Designing a minibinder against a fabid glutathione S-transferase

Target, glutathione S-transferase from fabids: MRNIVTAKDEEARKAMIDQVGEGLALLEGAFSKCSKGKGFFGGDQIGYLDIAFGSYLGWLRALEKMNGVKLMDETKTPGLLKWADSFSSHPAVKDVFPETDKLVEFAKVLAKFKATLPTYQKS

Starting binder: MERFLERIYKRAERRGLNMPLIEFVLGSIYQSGGKKIPKLKRLLRFFAENGFPDGADLVDIIDEEENN

Predicted complex (target, then binder):
């Protein structure tokens, strides 16, 4: 649902942003419990959760930029800010982690891919 | 480059792979113009070794499309 922004889509966009914020609050709590004061959900090392959530990190930052909002900040999600730095700077990740501005550009290309997918289900 | 990325995207989607991972990887390829694909494959194999096996499936798809 990251498509054309229209006047009638504005409420849907705001609701989506609010839902993302709620999910991040839950993830902040999980990070606090699982990280044991370290940089990853798995503690000292990247684990399954870090990969699953890290795959969204670039897009989360792109969403913030496209909508002019802060979803992760020092007040609500201080642990996730630490985590984001740890994941994106990890030696295996840092050289290939895409820049936020490039992901904003690429979102338009992805929309074209999604528009050409076969439709075989009713919503 | 766009057609290369689209083929990977659609093949991964048809296989039911983790699409956030696919979109992350394609964004990286888009940014580098494909120059960092070897480093990306190392990362994806690392992910597969750490409990995220879709990483290995994606390496296979990229390899096949590079040979096309």
């Amino acid at each position: 649902m990251r498509n054309i922004v229209t006047a009638k889509d504005e409420e849907a966009r705001k609701a989506m942003i609010d839902q993302v914020g709620e999910g991040l609050a839950l993830l902040e709590g999980a990070f606090s419990k699982c990280s044991k004061g370290k940089g990853f959900f798995g503690g000292d090392q990247i684990g399954y959760l870090d990969i699953a959530f890290g795959s969204y990190l670039g897009w989360l930052r792109a969403l913030e930029k496209m909508n002019g909002v802060k979803l992760m900040d020092e007040t609500k999600t201080p642990g996730l800010l630490k985590w984001a730095d740890s994941f994106s700077s990890h030696p295996a990740v840092k050289d290939v982690f895409p820049e936020t501005d490039k992901l904003v550009e690429f979102a338009k290309v992805l929309a074209k891919f999604k528009a050409t997918l076969p439709t075989y289900q009713k919503s | 480059m766009e057609r290369f990325l689209e083929r990977i995207y659609k093949r991964a989607e048809r296989r039911g792979l983790n699409m956030p991972l696919i979109e992350f990887v394609l964004g990286s390829i888009y940014q580098s113009g494909g120059k960092k694909i070897p480093k990306l494959k190392r990362l994806l194999r690392f992910f597969a070794e750490n409990g995220f096996p879709d990483g290995a499936d994606l390496v296979d798809i990229i390899d096949e499309e590079e040979n096309n």

All structures and binding effects here are computed predictions, not laboratory measurements.

The first variant changes the binder's Y to D at position 9, in helix 1, and predicted affinity stays level. Y9 lies against the target's L110, F113 and K114. Aspartate keeps F113 and forms a salt bridge with K114, which may offset the lost ring. The starting design remains the current lead.

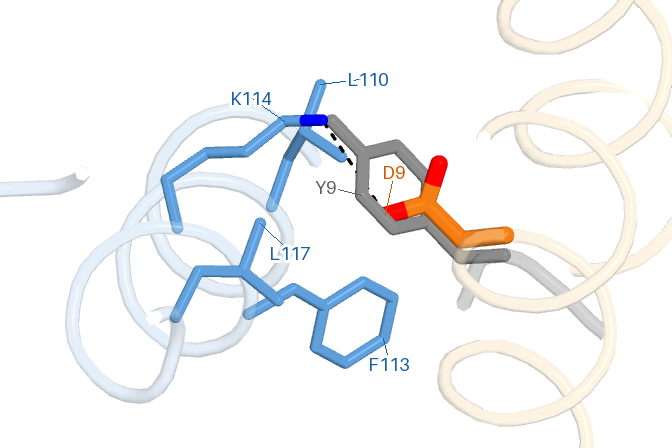
Y to D at position 9, with the old side chain gray, the new one orange and the target's L110, F113, K114 and L117 blue. These views use one predicted model apiece and draw its polar contacts as dashes; the text counts only contacts that most of the models share.

With P to A at position 20, in helix 2, the verdict is improved predicted binding. Both residues touch the target's S55 and Y56, so the local contacts don't explain it. Alanine may let the helix settle better, since the binder's L26 now reaches the target's F113. This becomes the current lead.

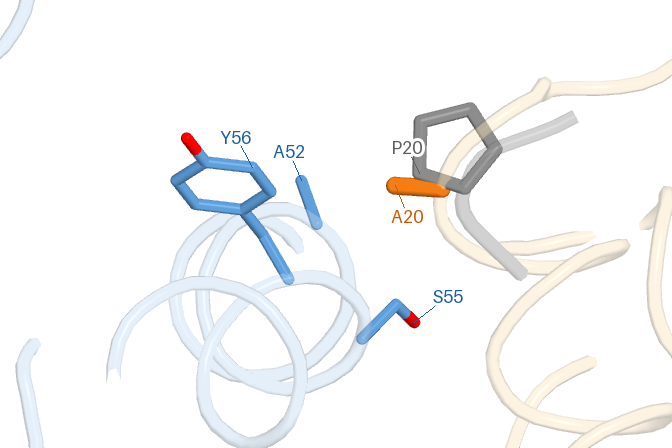
P to A at position 20, with target A52, S55 and Y56.

With N to W at position 50, in helix 3, the binder is expected to bind worse. Asparagine only grazes the target, whereas tryptophan rests on its I46 and I51. However, the binder's F46 trades target I46 for A92, so the big ring may be displacing a useful neighbor.

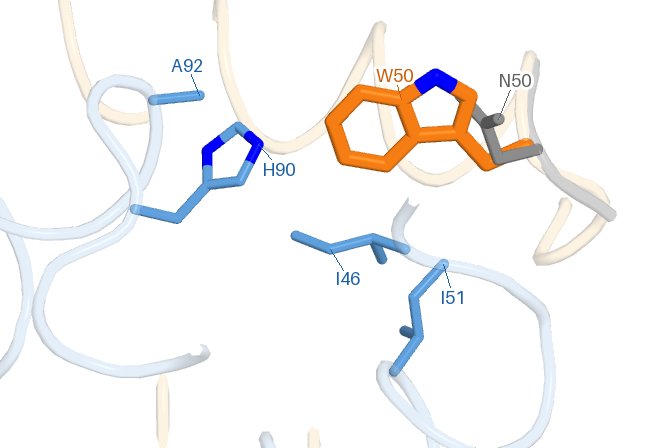
N to W at position 50, with target I46, I51, H90 and A92.

Y to W at position 30, in helix 2, is predicted to bind on par with the current lead. Both rings touch the target's F106 and hydrogen-bond to E105. Tryptophan also covers K102 and V109, but that brings no clear gain, and the edit is not kept.

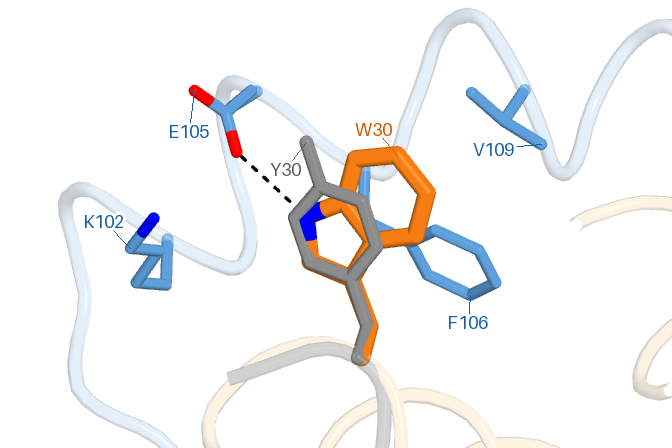
Y to W at position 30, with target K102, E105, F106 and V109.

Combining E to L at position 23 with Y to W at position 30 raises predicted affinity. L23, in helix 2, gives up a salt bridge to the target's K114 but keeps the contacts with W59 and L110 and a backbone hydrogen bond to W59. Those greasy neighbors probably suit leucine better than a carboxylate. W30 sits as it did when it was neutral alone, which points to L23, though the pair could cooperate. Both edits join A20 in the current lead.

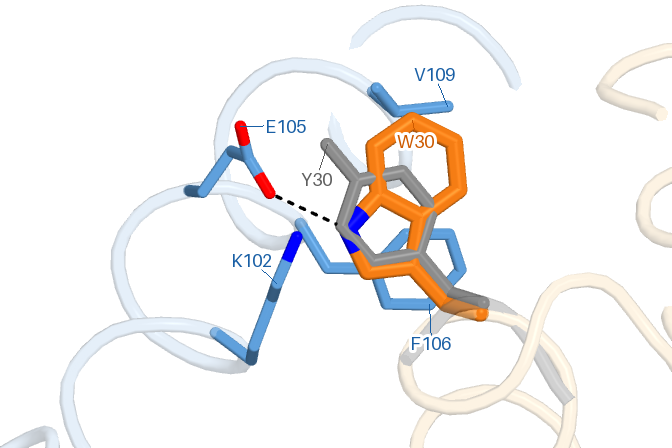
Y to W at position 30 in the double variant, with target K102, E105, F106 and V109.

For G to A at position 27 with W to F at position 30, the verdict is sharply reduced predicted binding. G27, in helix 2, scarcely meets the target's P98, L103 and F106, while the added methyl presses against them. F30 loses K102 and cannot hydrogen-bond to E105. Crowding, the missing bond or both could be responsible.

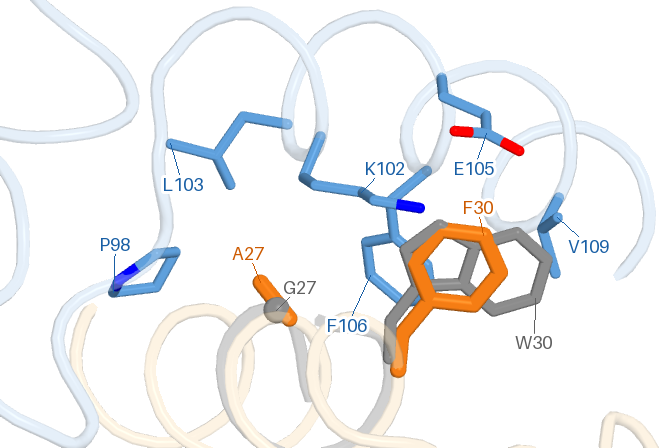
G to A at position 27 and W to F at position 30, with target P98, K102, L103, E105, F106 and V109.

With Q to E at position 31 and F to I at position 52, the binder is expected to bind far worse. Q31, in helix 2, hydrogen-bonds to the backbone of the target's E99. Glutamate loses that bond and puts like charges together. In the binder's loop, I52 keeps target Y48 and I51 but loses A52. Either edit could be costly.

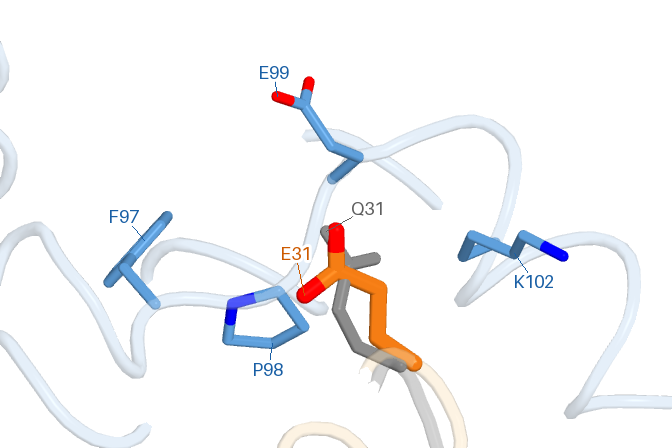
Q to E at position 31, with target F97, P98, E99 and K102.

K to R at position 39, in helix 3, should bind about as well as the current lead in the model. Lysine forms a salt bridge with the target's D95, while arginine only brushes D95 and V96. That bridge appears dispensable, and the lead is unchanged.

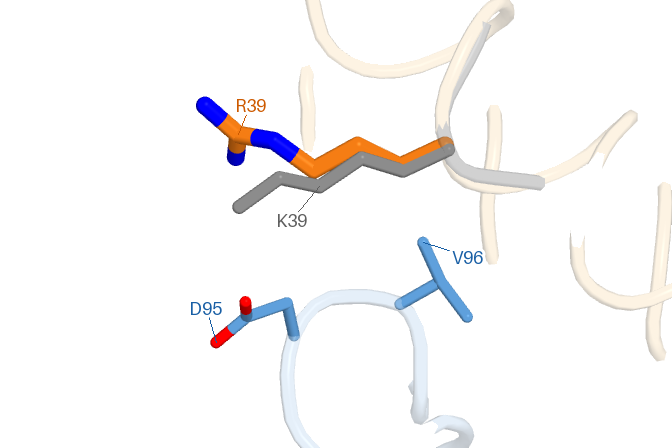
K to R at position 39, with target D95 and V96.

For E to A at position 6 with L to T at position 23, predicted affinity falls. A6, in helix 1, still touches the target's F113 but loses glutamate's hydrogen bond to T116. T23 keeps W59 and L110 and hydrogen-bonds to W59, but offers them less nonpolar surface. This variant cannot separate the two effects.

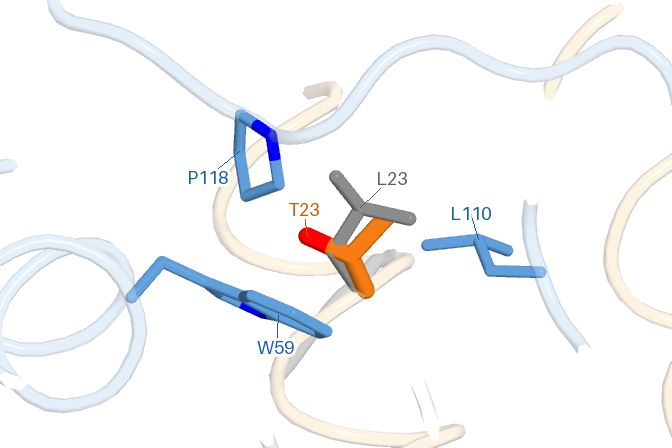
L to T at position 23, with target W59, L110 and P118.

F to W at position 46, in helix 3, gives reduced predicted binding. Phenylalanine rests on the target's I46, and tryptophan extends to H90 and A92 as well. The added contacts don't explain a loss, though the larger ring may fit awkwardly.

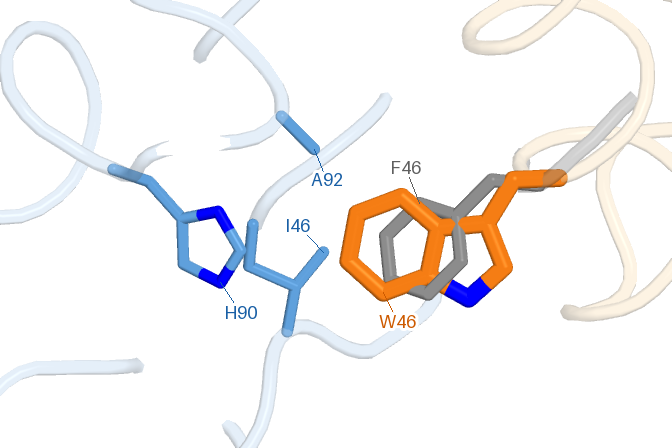
F to W at position 46, with target I46, H90 and A92.

With F to Y at position 46, the binder is expected to bind about the same. Tyrosine touches the target's I46 just as phenylalanine does, suggesting room for a hydroxyl but no reward for it. F46 stays.

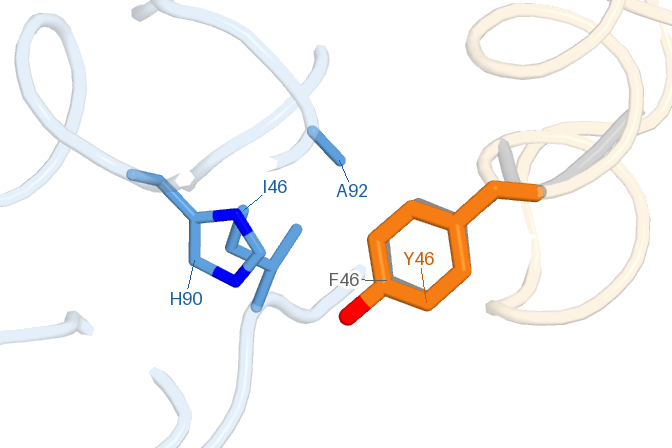
F to Y at position 46, with target I46, H90 and A92.

G to P at position 27 with N to F at position 50 is predicted to bind much more weakly than the current lead. Proline pushes against the target's P98, L103 and F106 and may distort helix 2, whose A20 and L21 both lose target S55. F50, like asparagine, makes only glancing contact. Position 27 is the likelier culprit, but it is not isolated.

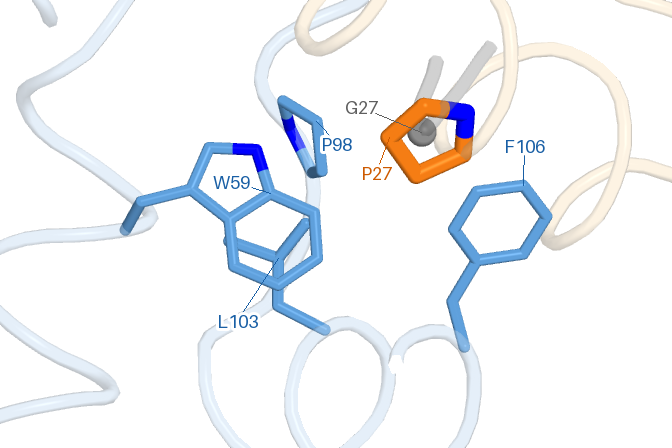
G to P at position 27, with target W59, P98, L103 and F106.

For L to I at position 23, predicted affinity stays level. Isoleucine keeps the target's W59 and L110 without the backbone hydrogen bond, so nonpolar contact seems to matter more than that bond. L23 stays.

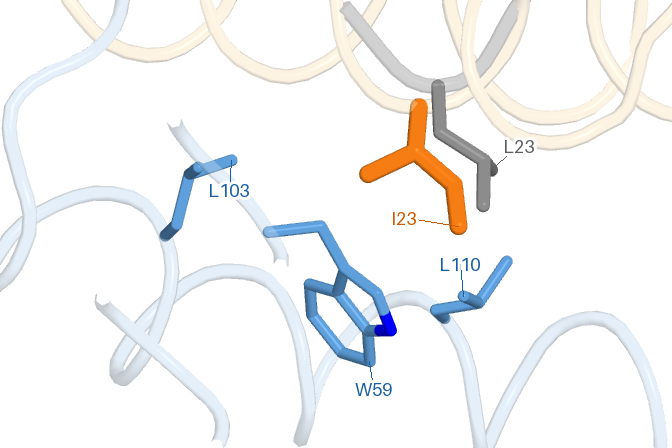
L to I at position 23, with target W59, L103 and L110.

The verdict on L to H at position 21 with F to L at position 24, both in helix 2, is a large drop in predicted binding. H21 swaps leucine's packing against the target's S55 for a hydrogen bond. L24 keeps S55 and P98 but no longer reaches F97. Both give up hydrophobic contact, and either may account for the drop.

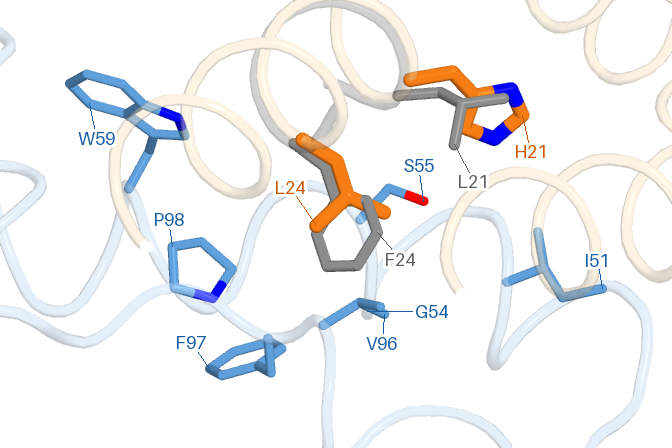
L to H at position 21 and F to L at position 24, with target I51, S55, W59, F97 and P98.

With W to M at position 30, the binder is expected to bind far worse. Methionine keeps the target's K102 and F106 but loses V109 and E105, hydrogen bond included. Since tyrosine and tryptophan fared alike, the site seems to favor a ring that can donate a hydrogen bond.

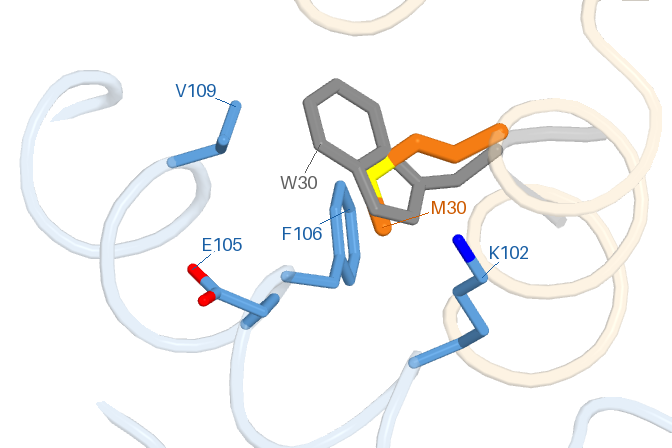
W to M at position 30, with target K102, E105, F106 and V109.

K to Y at position 10, in helix 1, is predicted to match the current lead. It exchanges contact with the target's L117 for a hydrogen bond to the backbone of F113, while the binder's E6 loses its bond to T116. The changes may cancel, and K10 stays.

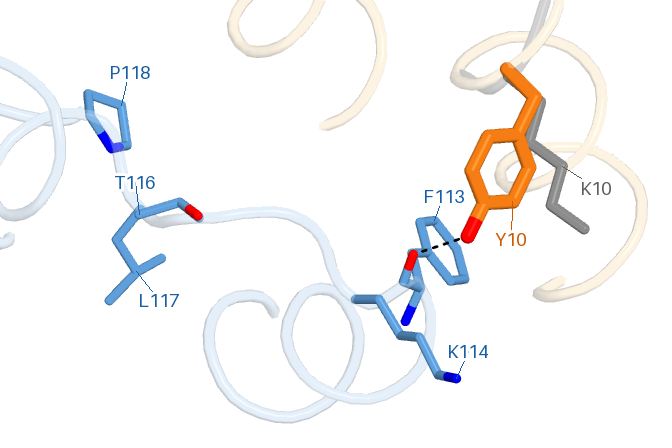
K to Y at position 10, with target F113, K114, T116, L117 and P118.

For E to A at position 6 alone, predicted affinity falls, so this edit could explain the earlier loss alongside T23. Alanine keeps the target's F113 but cannot bond to T116. That bond also disappears in the neutral R39 and Y10 variants, so glutamate's length or charge may matter too.

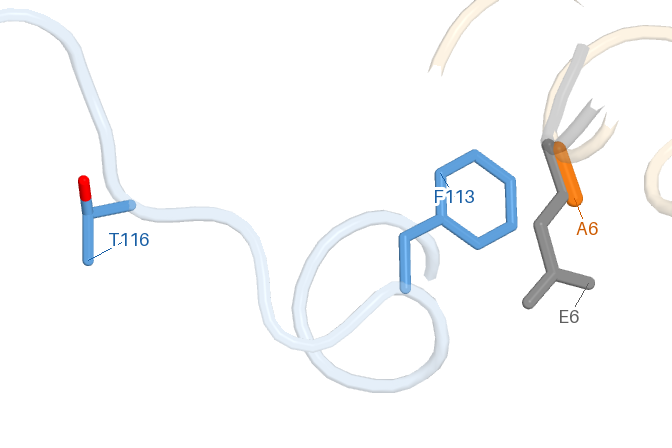
E to A at position 6, with target F113 and T116.

The best design carries P to A at position 20, E to L at position 23 and Y to W at position 30. It is predicted to bind far better than the start, with a confidently modelled interface.

Final binder: MERFLERIYKRAERRGLNMALILFVLGSIWQSGGKKIPKLKRLLRFFAENGFPDGADLVDIIDEEENN

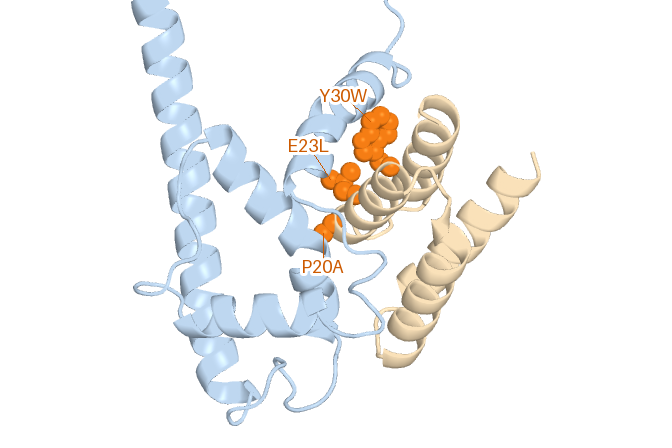
The final complex, with the target pale blue, the binder pale orange and the side chains that differ from the start as orange spheres.

The predictions favor a largely hydrophobic helix 2 at the heart of the interface: alanine over proline at position 20, leucine or isoleucine at 23 against the target's W59 and L110, and an aromatic hydrogen-bond donor at 30 beside its E105 and F106. They also support keeping the binder's L21, F24, G27, Q31 and F52, although those were changed only in paired edits.

On the flanks, the predictions favor glutamate at position 6 near the target's F113 and T116, and phenylalanine or tyrosine at 46 against its I46. Positions 9, 10 and 39 tolerate the substitutions tried. They disfavor methionine at 30, alanine at 6, tryptophan at 46 or 50 and, less certainly, anything larger than glycine at 27 or an acid facing the target's E99.